# A nanobody against a bacterial nucleotidyltransferase domain

The target, from a bacterial nucleotidyltransferase domain-containing protein: MTREEAIAEAVKLLSQAATPKSIILFGSHARGEAGEESDVDLLVVETSVSDAIAEMVRLRRLLSALRVPVDILVVSEDSFRYWSDTPGNVLYEAAIEGKVLYEAP

The starting binder, a nanobody (VHH): QVQLQESGGGLVQAGGSLRLSCAASGTISNVLAMGWYRQAPGKERELVASILVNGLIYYADSVKGRFTISRDNAKNTVYLQMNSLKPEDTAVYYCAVELNFDDDSSEPRAYWGQGTQVTVSS

Predicted complex (target, then binder):
């Protein structure tokens, strides 16, 4: 399974197991700077998040069958809008250079 | 109510080191990231280093290899080890806790420290 195939499968699993508004690839893979051993960074934007740590653990466990390490960051839609508009913030960088892999209708 | 207490700033010669600490008092829920920003006179505030809630660490390009951020979750404290300091690092350094919030709540978007001065002499 290639990294691209693993990313596509991860997006499919995440969209089925959660109700994301969007899933965004960020970090070194989005910048085209990733090596073969680099972790895949996915930002999962959900309408609201009551316990982001528990959600990230649940979703990461779902992806454990993939042979590629995936790091997940879960944010609320409101937080993504706010922080993605804040220059010098990590979510701002994700919004500028990230690749949207999934958007809810 | 959360208050952030910074410490460890001061005056140091170029090439020297400083260790900043930021301790959070009170209960913090829905943390997105903890980290350090800095602002030099006449410049905009910039992110220096951040630890996201999932453990990812970010460094600004200007500090990579020289600064190390770390976290003690039991003490709700974040540290910034600054090595090989340059005059260009002179700034007020602010601790920040950025939150994962909903607009429908009265929760703040972030907590900010009061800042600690770091001055690097040539």
């Amino acid at each position: 399974m290639t990294r691209e195939e693993a990313i596509a499968e991860a997006v499919k699993l995440l969209s089925q197991a959660a109700t994301p508004k969007s899933i965004i690839l960020f970090g070194s893979h989005a910048r085209g700077e990733a090596g073969e051993e680099s972790d895949v960074d996915l930002l999962v934007v959900e309408t609201s998040v009551s316990d982001a740590i528990a959600e990230m653990v649940r979703l990461r466990r779902l992806l454990s069958a993939l042979r590629v390490p995936v790091d997940i960051l879960v944010v609320s839609e409101d937080s993504f809008r706010y922080w993605s508009d804040t220059p010098g913030n990590v979510l701002y960088e994700a919004a500028i250079e990230g690749k949207v892999l999934y958007e809810a209708p | 109510q959360v208050q952030l207490q910074e410490s460890g700033g001061g005056l140091v010669q170029a090439g020297g080191s400083l260790r900043l600490s930021c301790a959070a008092s009170g209960t913090i829920s829905n943390v997105l990231a903890m980290g350090w920003y800095r602002q030099a006179p006449g410049k905009e505030r910039e992110l220096v280093a951040s630890i996201l809630v999932n453990g990812l660490i970010y460094y600004a390009d200007s500090v990579k290899g020289r600064f190390t951020i770390s976290r003690d979750n039991a003490k709700n404290t974040v540290y910034l080890q600054m090595n090989s300091l340059k005059p260009e690092d002179t700034a007020v350094y602010y601790c920040a806790v950025e939150l994962n919030f909903d607009d429908d709540s009265s929760e703040p978007r972030a907590y900010w420290g009061q800042g600690t001065q770091v001055t690097v002499s040539s």

Residues are numbered sequentially along each chain, without an antibody numbering scheme. All structures and effects on binding were computed, and none was measured.

The site combined a strand carrying the target's Asp71 to Ser76, a helix carrying Asp78 to Trp83, and a stretch from Gly88 to Glu93. The binder's CDR2 lay across the target's Met56, Leu73 and Val90, while CDR3 followed the end of the strand onto the helix.

## CDR3 on the helix and the flank of CDR2

The first variant was L56D+F101Y. Binder Leu56 had rested against target Phe26 and Asp71, and Phe101 against Asp78, Ser79 and Tyr82. Predicted affinity decreased relative to the starting design. Asp56 sat near the target's Asp41 and Asp71, while Tyr101 kept its backbone hydrogen bonds but left Tyr82. Charge repulsion and lost aromatic contact were both plausible causes.

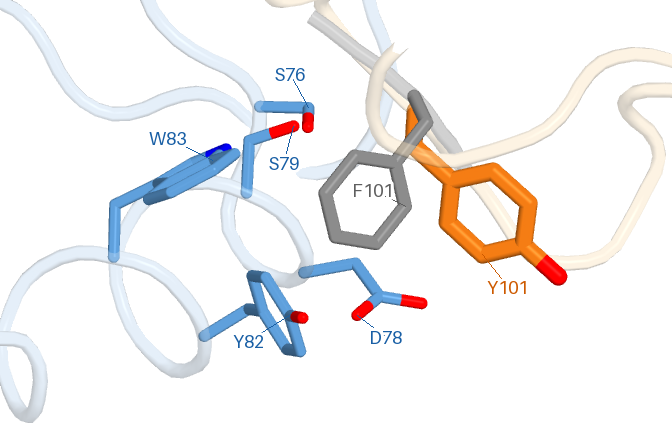
F101Y beside target Ser76, Asp78, Ser79, Tyr82 and Trp83, with the old side chain gray, the new one orange and target residues blue. These views use one predicted model apiece and draw its polar contacts as dashes; the text goes by what most predictions agree on, which may be fewer bonds.

A110R replaced a binder alanine that touched target Trp83. The model indicated impaired binding. Arginine still reached Trp83, but the hydrogen bond from binder Glu98 to target Asn89 disappeared, suggesting that the long side chain disturbed its surroundings.

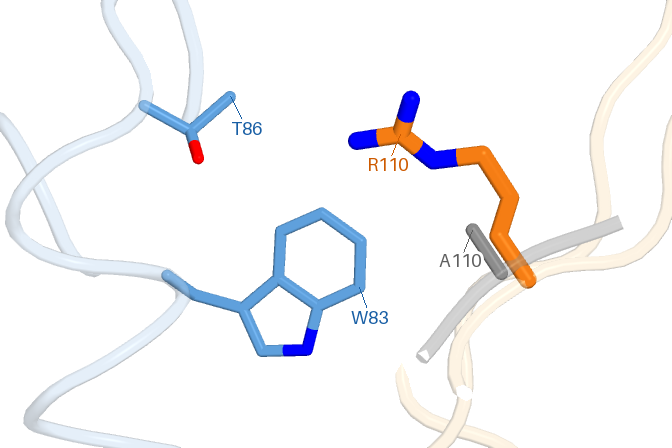
A110R with target Trp83 and Thr86.

D102I+A110S altered the same alanine together with binder Asp102, which touched target Ser48 and lay near the like-charged Asp78. Introducing the pair greatly decreased predicted affinity. The binder could not be placed reliably, so neither edit could be singled out.

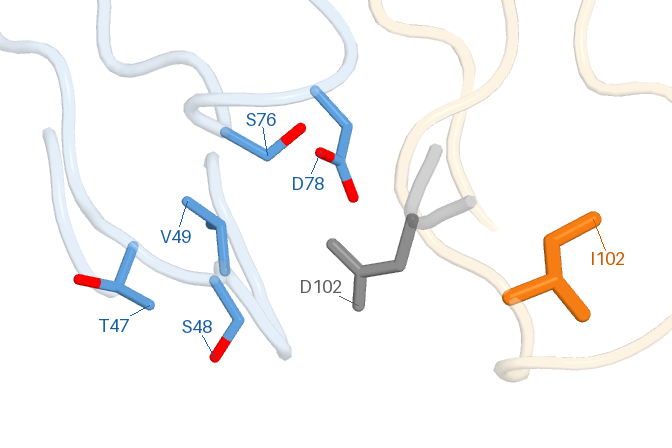
D102I laid onto the earlier pose, near target Ser48, Val49 and Asp78.

F101L removed the ring that lay against target Asp78, Ser79 and Tyr82. Modelled binding suffered severely, and no dependable pose emerged. Leucine is hydrophobic too, so the site probably needed the particular shape of phenylalanine's flat ring.

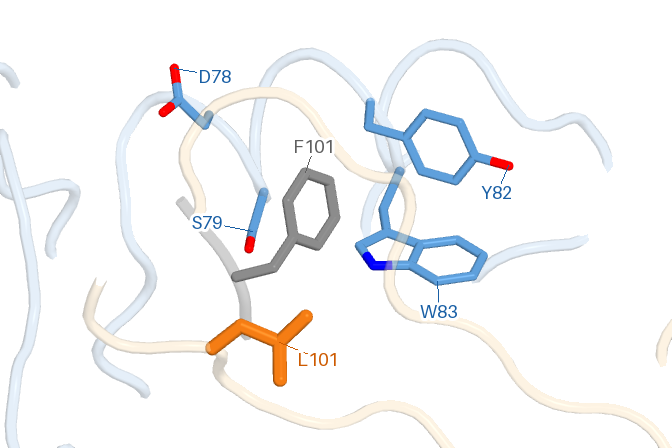
F101L laid onto the earlier pose, beside target Asp78, Ser79, Tyr82 and Trp83.

## Polar contacts along the strand and helix

N54L+Y58K changed CDR2, where Asn54 touched target Met56 and Leu73 and hydrogen-bonded to the backbone of Ile72, and Tyr58 leaned on Val90. The variant behaved in the prediction as a badly compromised binder. Lys58 kept Val90 and formed a salt bridge with target Glu93, but Leu54 retained only Met56. Leucine's side chain cannot hydrogen-bond to the strand, which may have contributed.

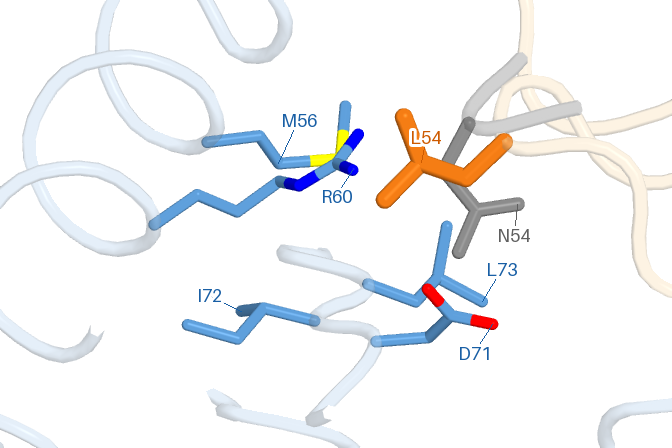
N54L among target Met56, Asp71, Ile72 and Leu73.

In D103T+R109Y, the outgoing Asp103 had bonded through its backbone to target Asp78 despite their like charges, and Arg109 had lain against Tyr82. The variant was predicted to bind far less strongly than the running best. Thr103 added a hydrogen bond to Asp78 and Tyr109 still met Tyr82, although binder Leu32 lost target Leu91. These contacts hardly explained so large a drop.

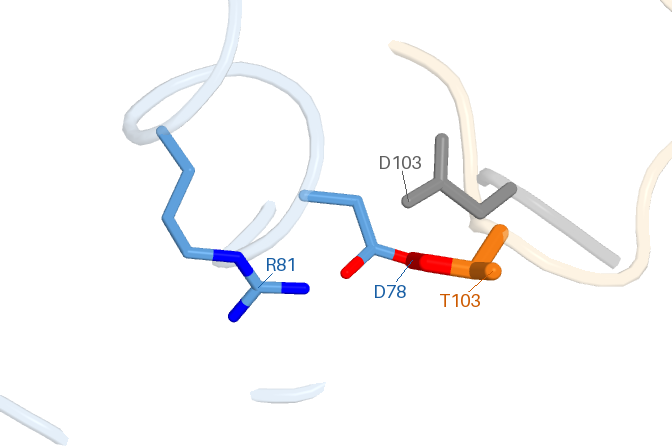
D103T with target Asp78 and Arg81.

L52S+R109H replaced binder Leu52, which contacted target Leu73 and Val90, and Arg109, the partner of Tyr82. Computed affinity fell sharply, and the binder's position became uncertain. Serine would cover the hydrophobic patch poorly, but the histidine could also have been responsible.

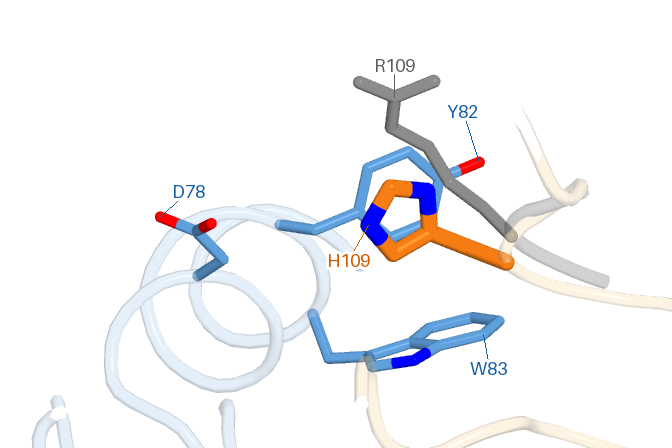
R109H near target Asp78, Tyr82 and Trp83.

D103K reversed the binder's charge beside target Asp78. The model reported essentially unaltered binding. Lysine kept the backbone hydrogen bond but formed no salt bridge, so this position seemed to contribute mainly through its main chain. The starting design remained the running best.

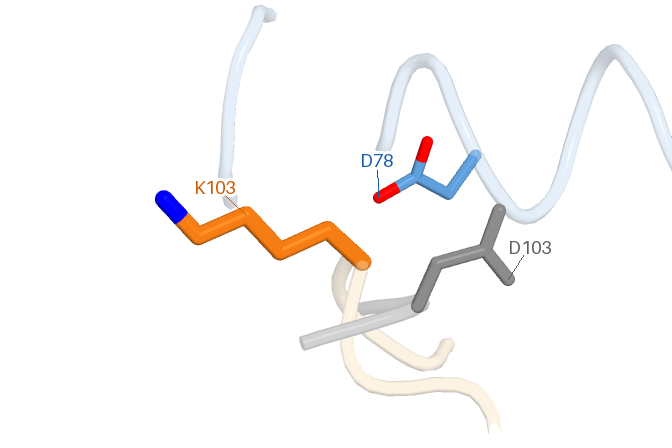
D103K beside target Asp78.

L56Q+N100L removed the leucine next to target Phe26 and an asparagine that touched Val75 and hydrogen-bonded to the backbone of Val74 and Ser76, as well as to the Ser76 and Ser79 side chains. These edits greatly reduced expected affinity, leaving no trustworthy pose. Losing that polar network was a likely cause, though its effect was not separated from that of Gln56.

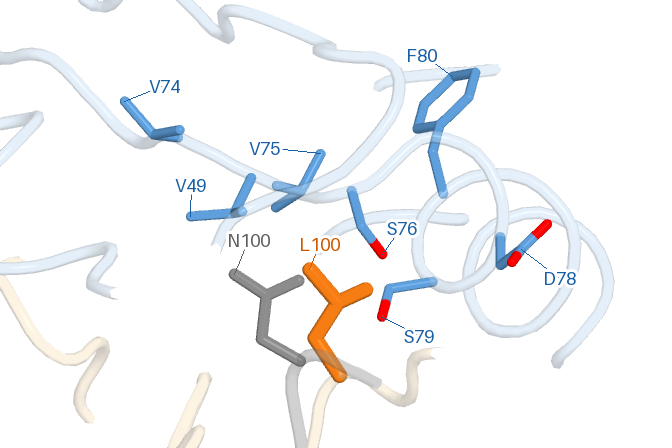
N100L laid onto the earlier pose, among target Val74, Val75, Ser76 and Ser79.

N54D put a carboxylate in place of the amide bonded to target Ile72. Predicted binding suffered heavily, and the complex could not be modelled with confidence. Aspartate matches asparagine in size but cannot donate a side-chain hydrogen bond, and it would bring negative charge near target Asp71.

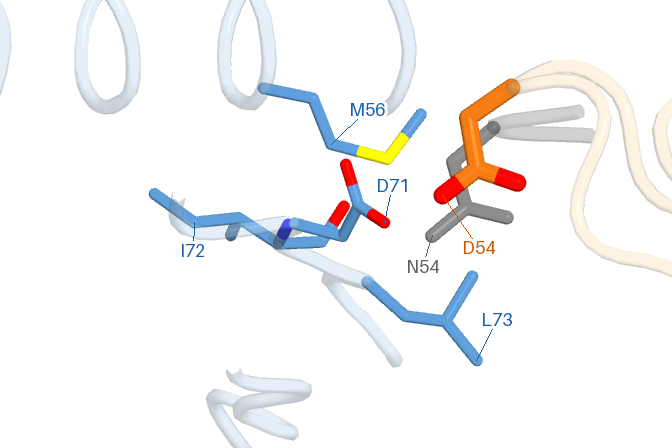
N54D laid onto the earlier pose, near target Met56, Asp71, Ile72 and Leu73.

## Around the target's Val90 and Trp83

L52F+Y58R changed two binder residues that touched target Val90, with Leu52 also touching Leu73. The variant behaved as an improved binder in the model and became the running best. Phe52 extended to target Asn89 and Leu91, while Arg58 kept Val90 and formed a salt bridge with Glu93. Binder Leu32 shifted from target Leu73 and Leu91 to Val75. Either the larger hydrophobic surface or the charge pair could have supplied the gain.

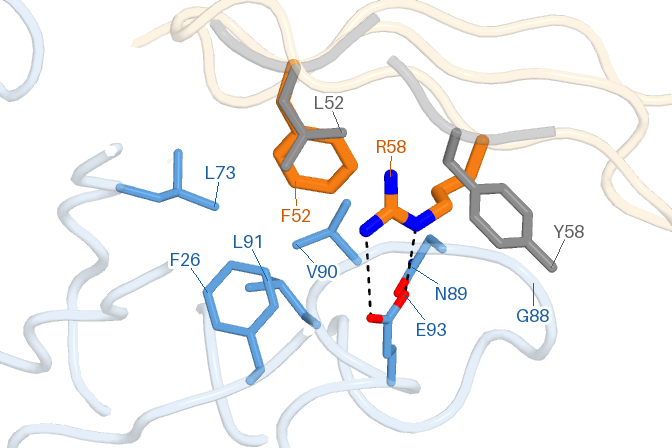
L52F+Y58R with target Leu73, Asn89, Val90, Leu91 and Glu93.

A110L, made on this new background, enlarged the alanine against target Trp83. The variant was computed to bind less strongly than the running best. Leucine maintained that contact, but binder Phe101 lost Trp83, and Phe52 lost target Asn89 and Leu91. The Glu98 bond to target Asn89 returned without rescuing it. As with arginine, extra bulk here appeared to displace neighbors.

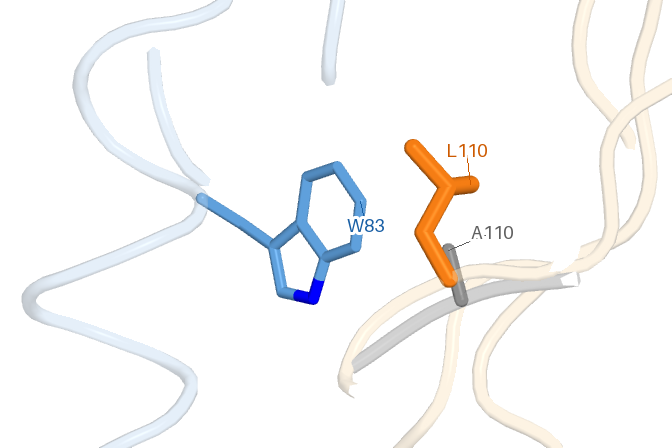
A110L against target Trp83.

N54T+R58Y replaced the asparagine bonded to target Ile72 and the arginine paired with Glu93. Predicted affinity dropped steeply against the running best. Thr54 touched target Met56 and Leu73 without the backbone bond, and Tyr58 only grazed Gly88 and Glu93. Each edit had removed a polar anchor, and both may have mattered.

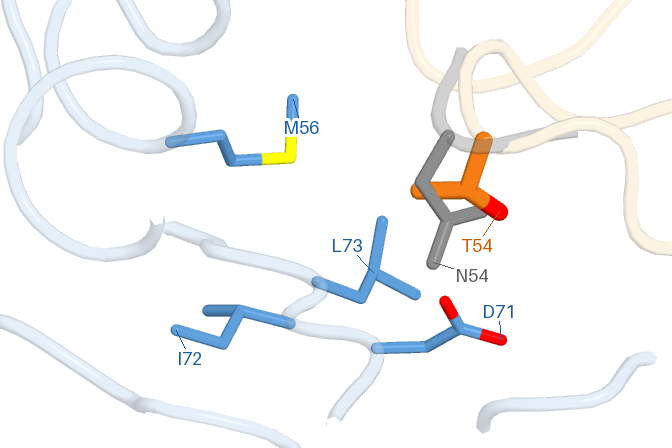
N54T near target Met56, Asp71, Ile72 and Leu73.

F52L restored leucine where phenylalanine spanned target Leu73, Asn89, Val90 and Leu91. The model showed improved binding, and the edit was carried forward. Leu52 touched only Val90, but binder Leu32 regained target Leu73 and Leu91, and framework Tyr37 met Gly88. The smaller residue probably let its neighbors settle. Only Y58R now distinguished the running best from the start, tying the predicted gain to arginine.

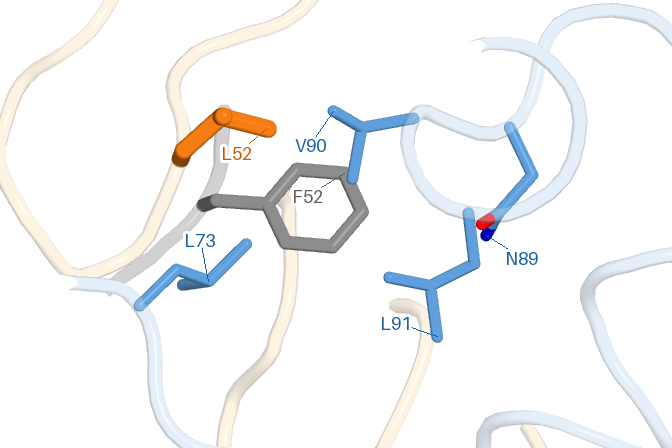
F52L with target Leu73, Asn89, Val90 and Leu91.

## The edges near the target's Asp78 and Glu93

F101Y+D103P altered binder Phe101, which now reached target Trp83 as well as Asp78, Ser79 and Tyr82, and Asp103, whose backbone bonded to Asp78. The pair greatly lowered modelled affinity. Tyr101 again lacked contact with Tyr82 and also left Trp83, while proline made no stable contact with the target. Proline has no backbone NH to donate, and tyrosine's hydroxyl may have fitted poorly, but their shares were unresolved.

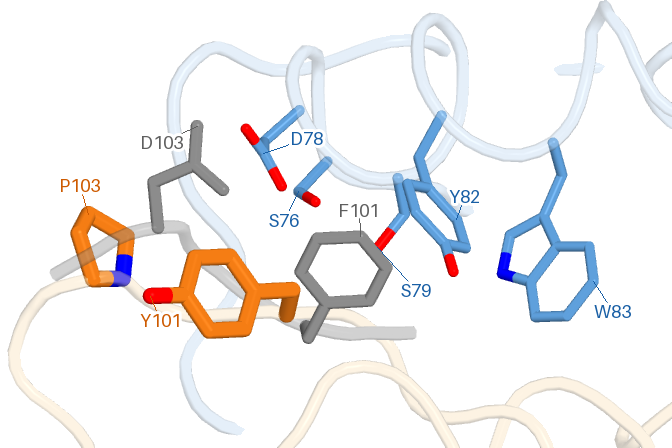
F101Y+D103P beside target Ser76, Asp78, Ser79, Tyr82 and Trp83.

R58K replaced an arginine that, in the running best, lay against target Val90, paired with Glu93 and hydrogen-bonded to the backbone of Gly88. Expected binding suffered greatly. Lysine preserved only the salt bridge. Positive charge alone was apparently insufficient, whereas arginine's broad guanidinium group could serve separate acceptors at once.

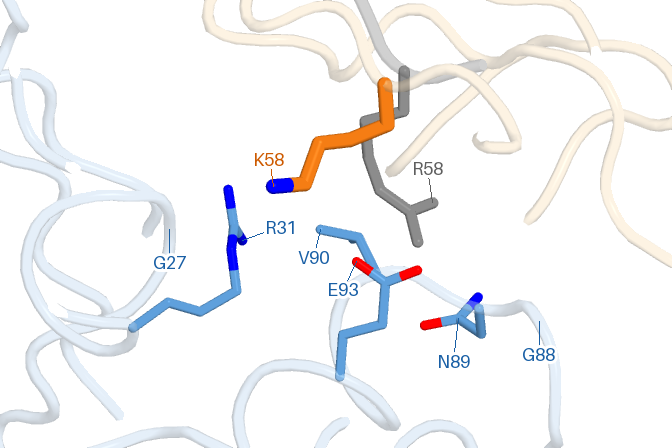
R58K near target Gly88, Asn89, Val90 and Glu93.

R58W exchanged the same arginine for a large aromatic residue. The variant behaved computationally as a much poorer binder. Tryptophan covered target Val90 and Glu93 but made neither the salt bridge nor the Gly88 bond, suggesting that surface contact could not replace them.

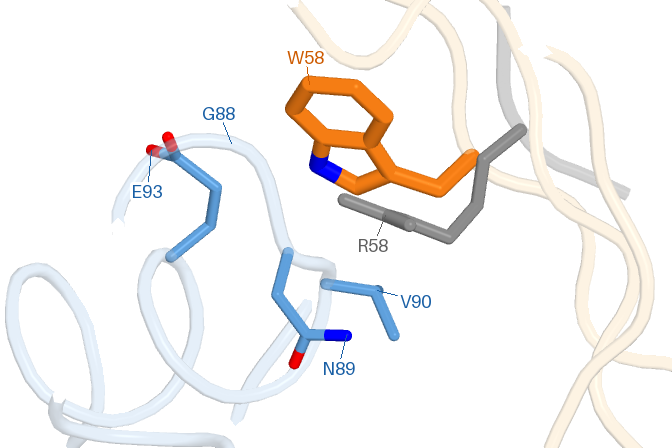
R58W near target Gly88, Asn89, Val90 and Glu93.

D102F removed the binder aspartate beside target Ser48 and Asp78. This variant was predicted to bind much less strongly than the running best. Phe102 spread over target Ser48, Val49 and Ser50, and the like-charge pairing was gone, so the contacts did not explain the loss. Aspartate may have helped shape CDR3, which would also fit the result with isoleucine.

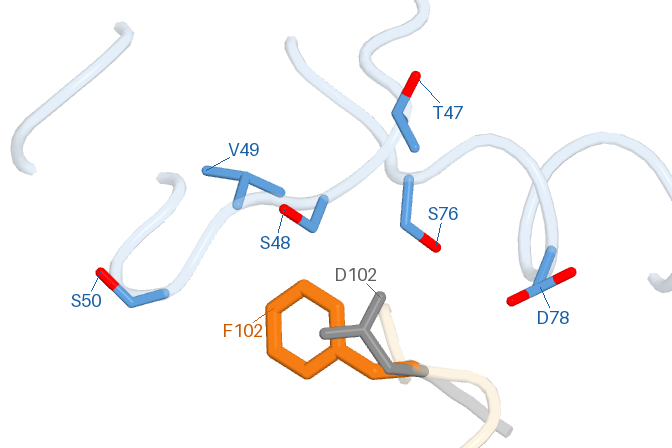
D102F beside target Ser48, Val49, Ser50 and Asp78.

## What the target wants from a binder

The best design overall carried Y58R alone. It had a confidently modelled interface and far better predicted binding than the start.

Its sequence: QVQLQESGGGLVQAGGSLRLSCAASGTISNVLAMGWYRQAPGKERELVASILVNGLIRYADSVKGRFTISRDNAKNTVYLQMNSLKPEDTAVYYCAVELNFDDDSSEPRAYWGQGTQVTVSS

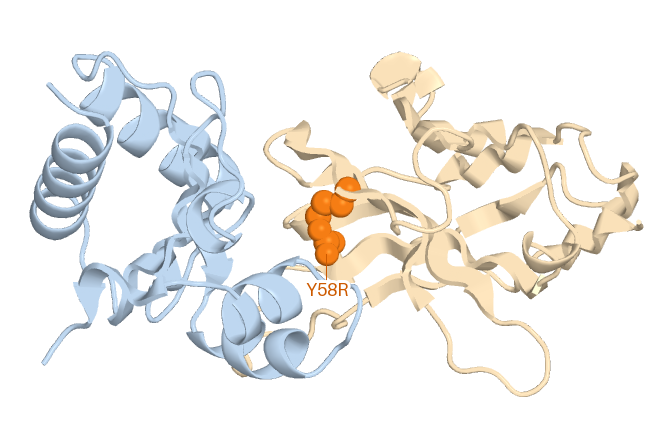
The final complex, with the target pale blue, the binder pale orange and the side chain that differs from the start as orange spheres.

In CDR2, the predictions favored arginine at binder position 58, engaging target Gly88, Val90 and Glu93 together, over lysine, tyrosine or tryptophan. Alongside it they preferred leucine to phenylalanine at 52. Position 54 appeared to need asparagine's neutral amide for the target's Ile72 backbone.

In CDR3, they favored phenylalanine at 101 against target Tyr82 and Trp83, aspartate at 102, and a small alanine at 110, while 103 tolerated lysine. Binder Leu56, Asn100 and Arg109 seemed worth keeping, although they were only ever changed in paired edits.

The predictions argued against acidic residues facing target Asp71, added bulk beside Trp83, and edits that gave up hydrogen bonds to the target's backbone. Neither enlarging a contact patch nor removing a nearby like charge was enough to ensure better predicted binding.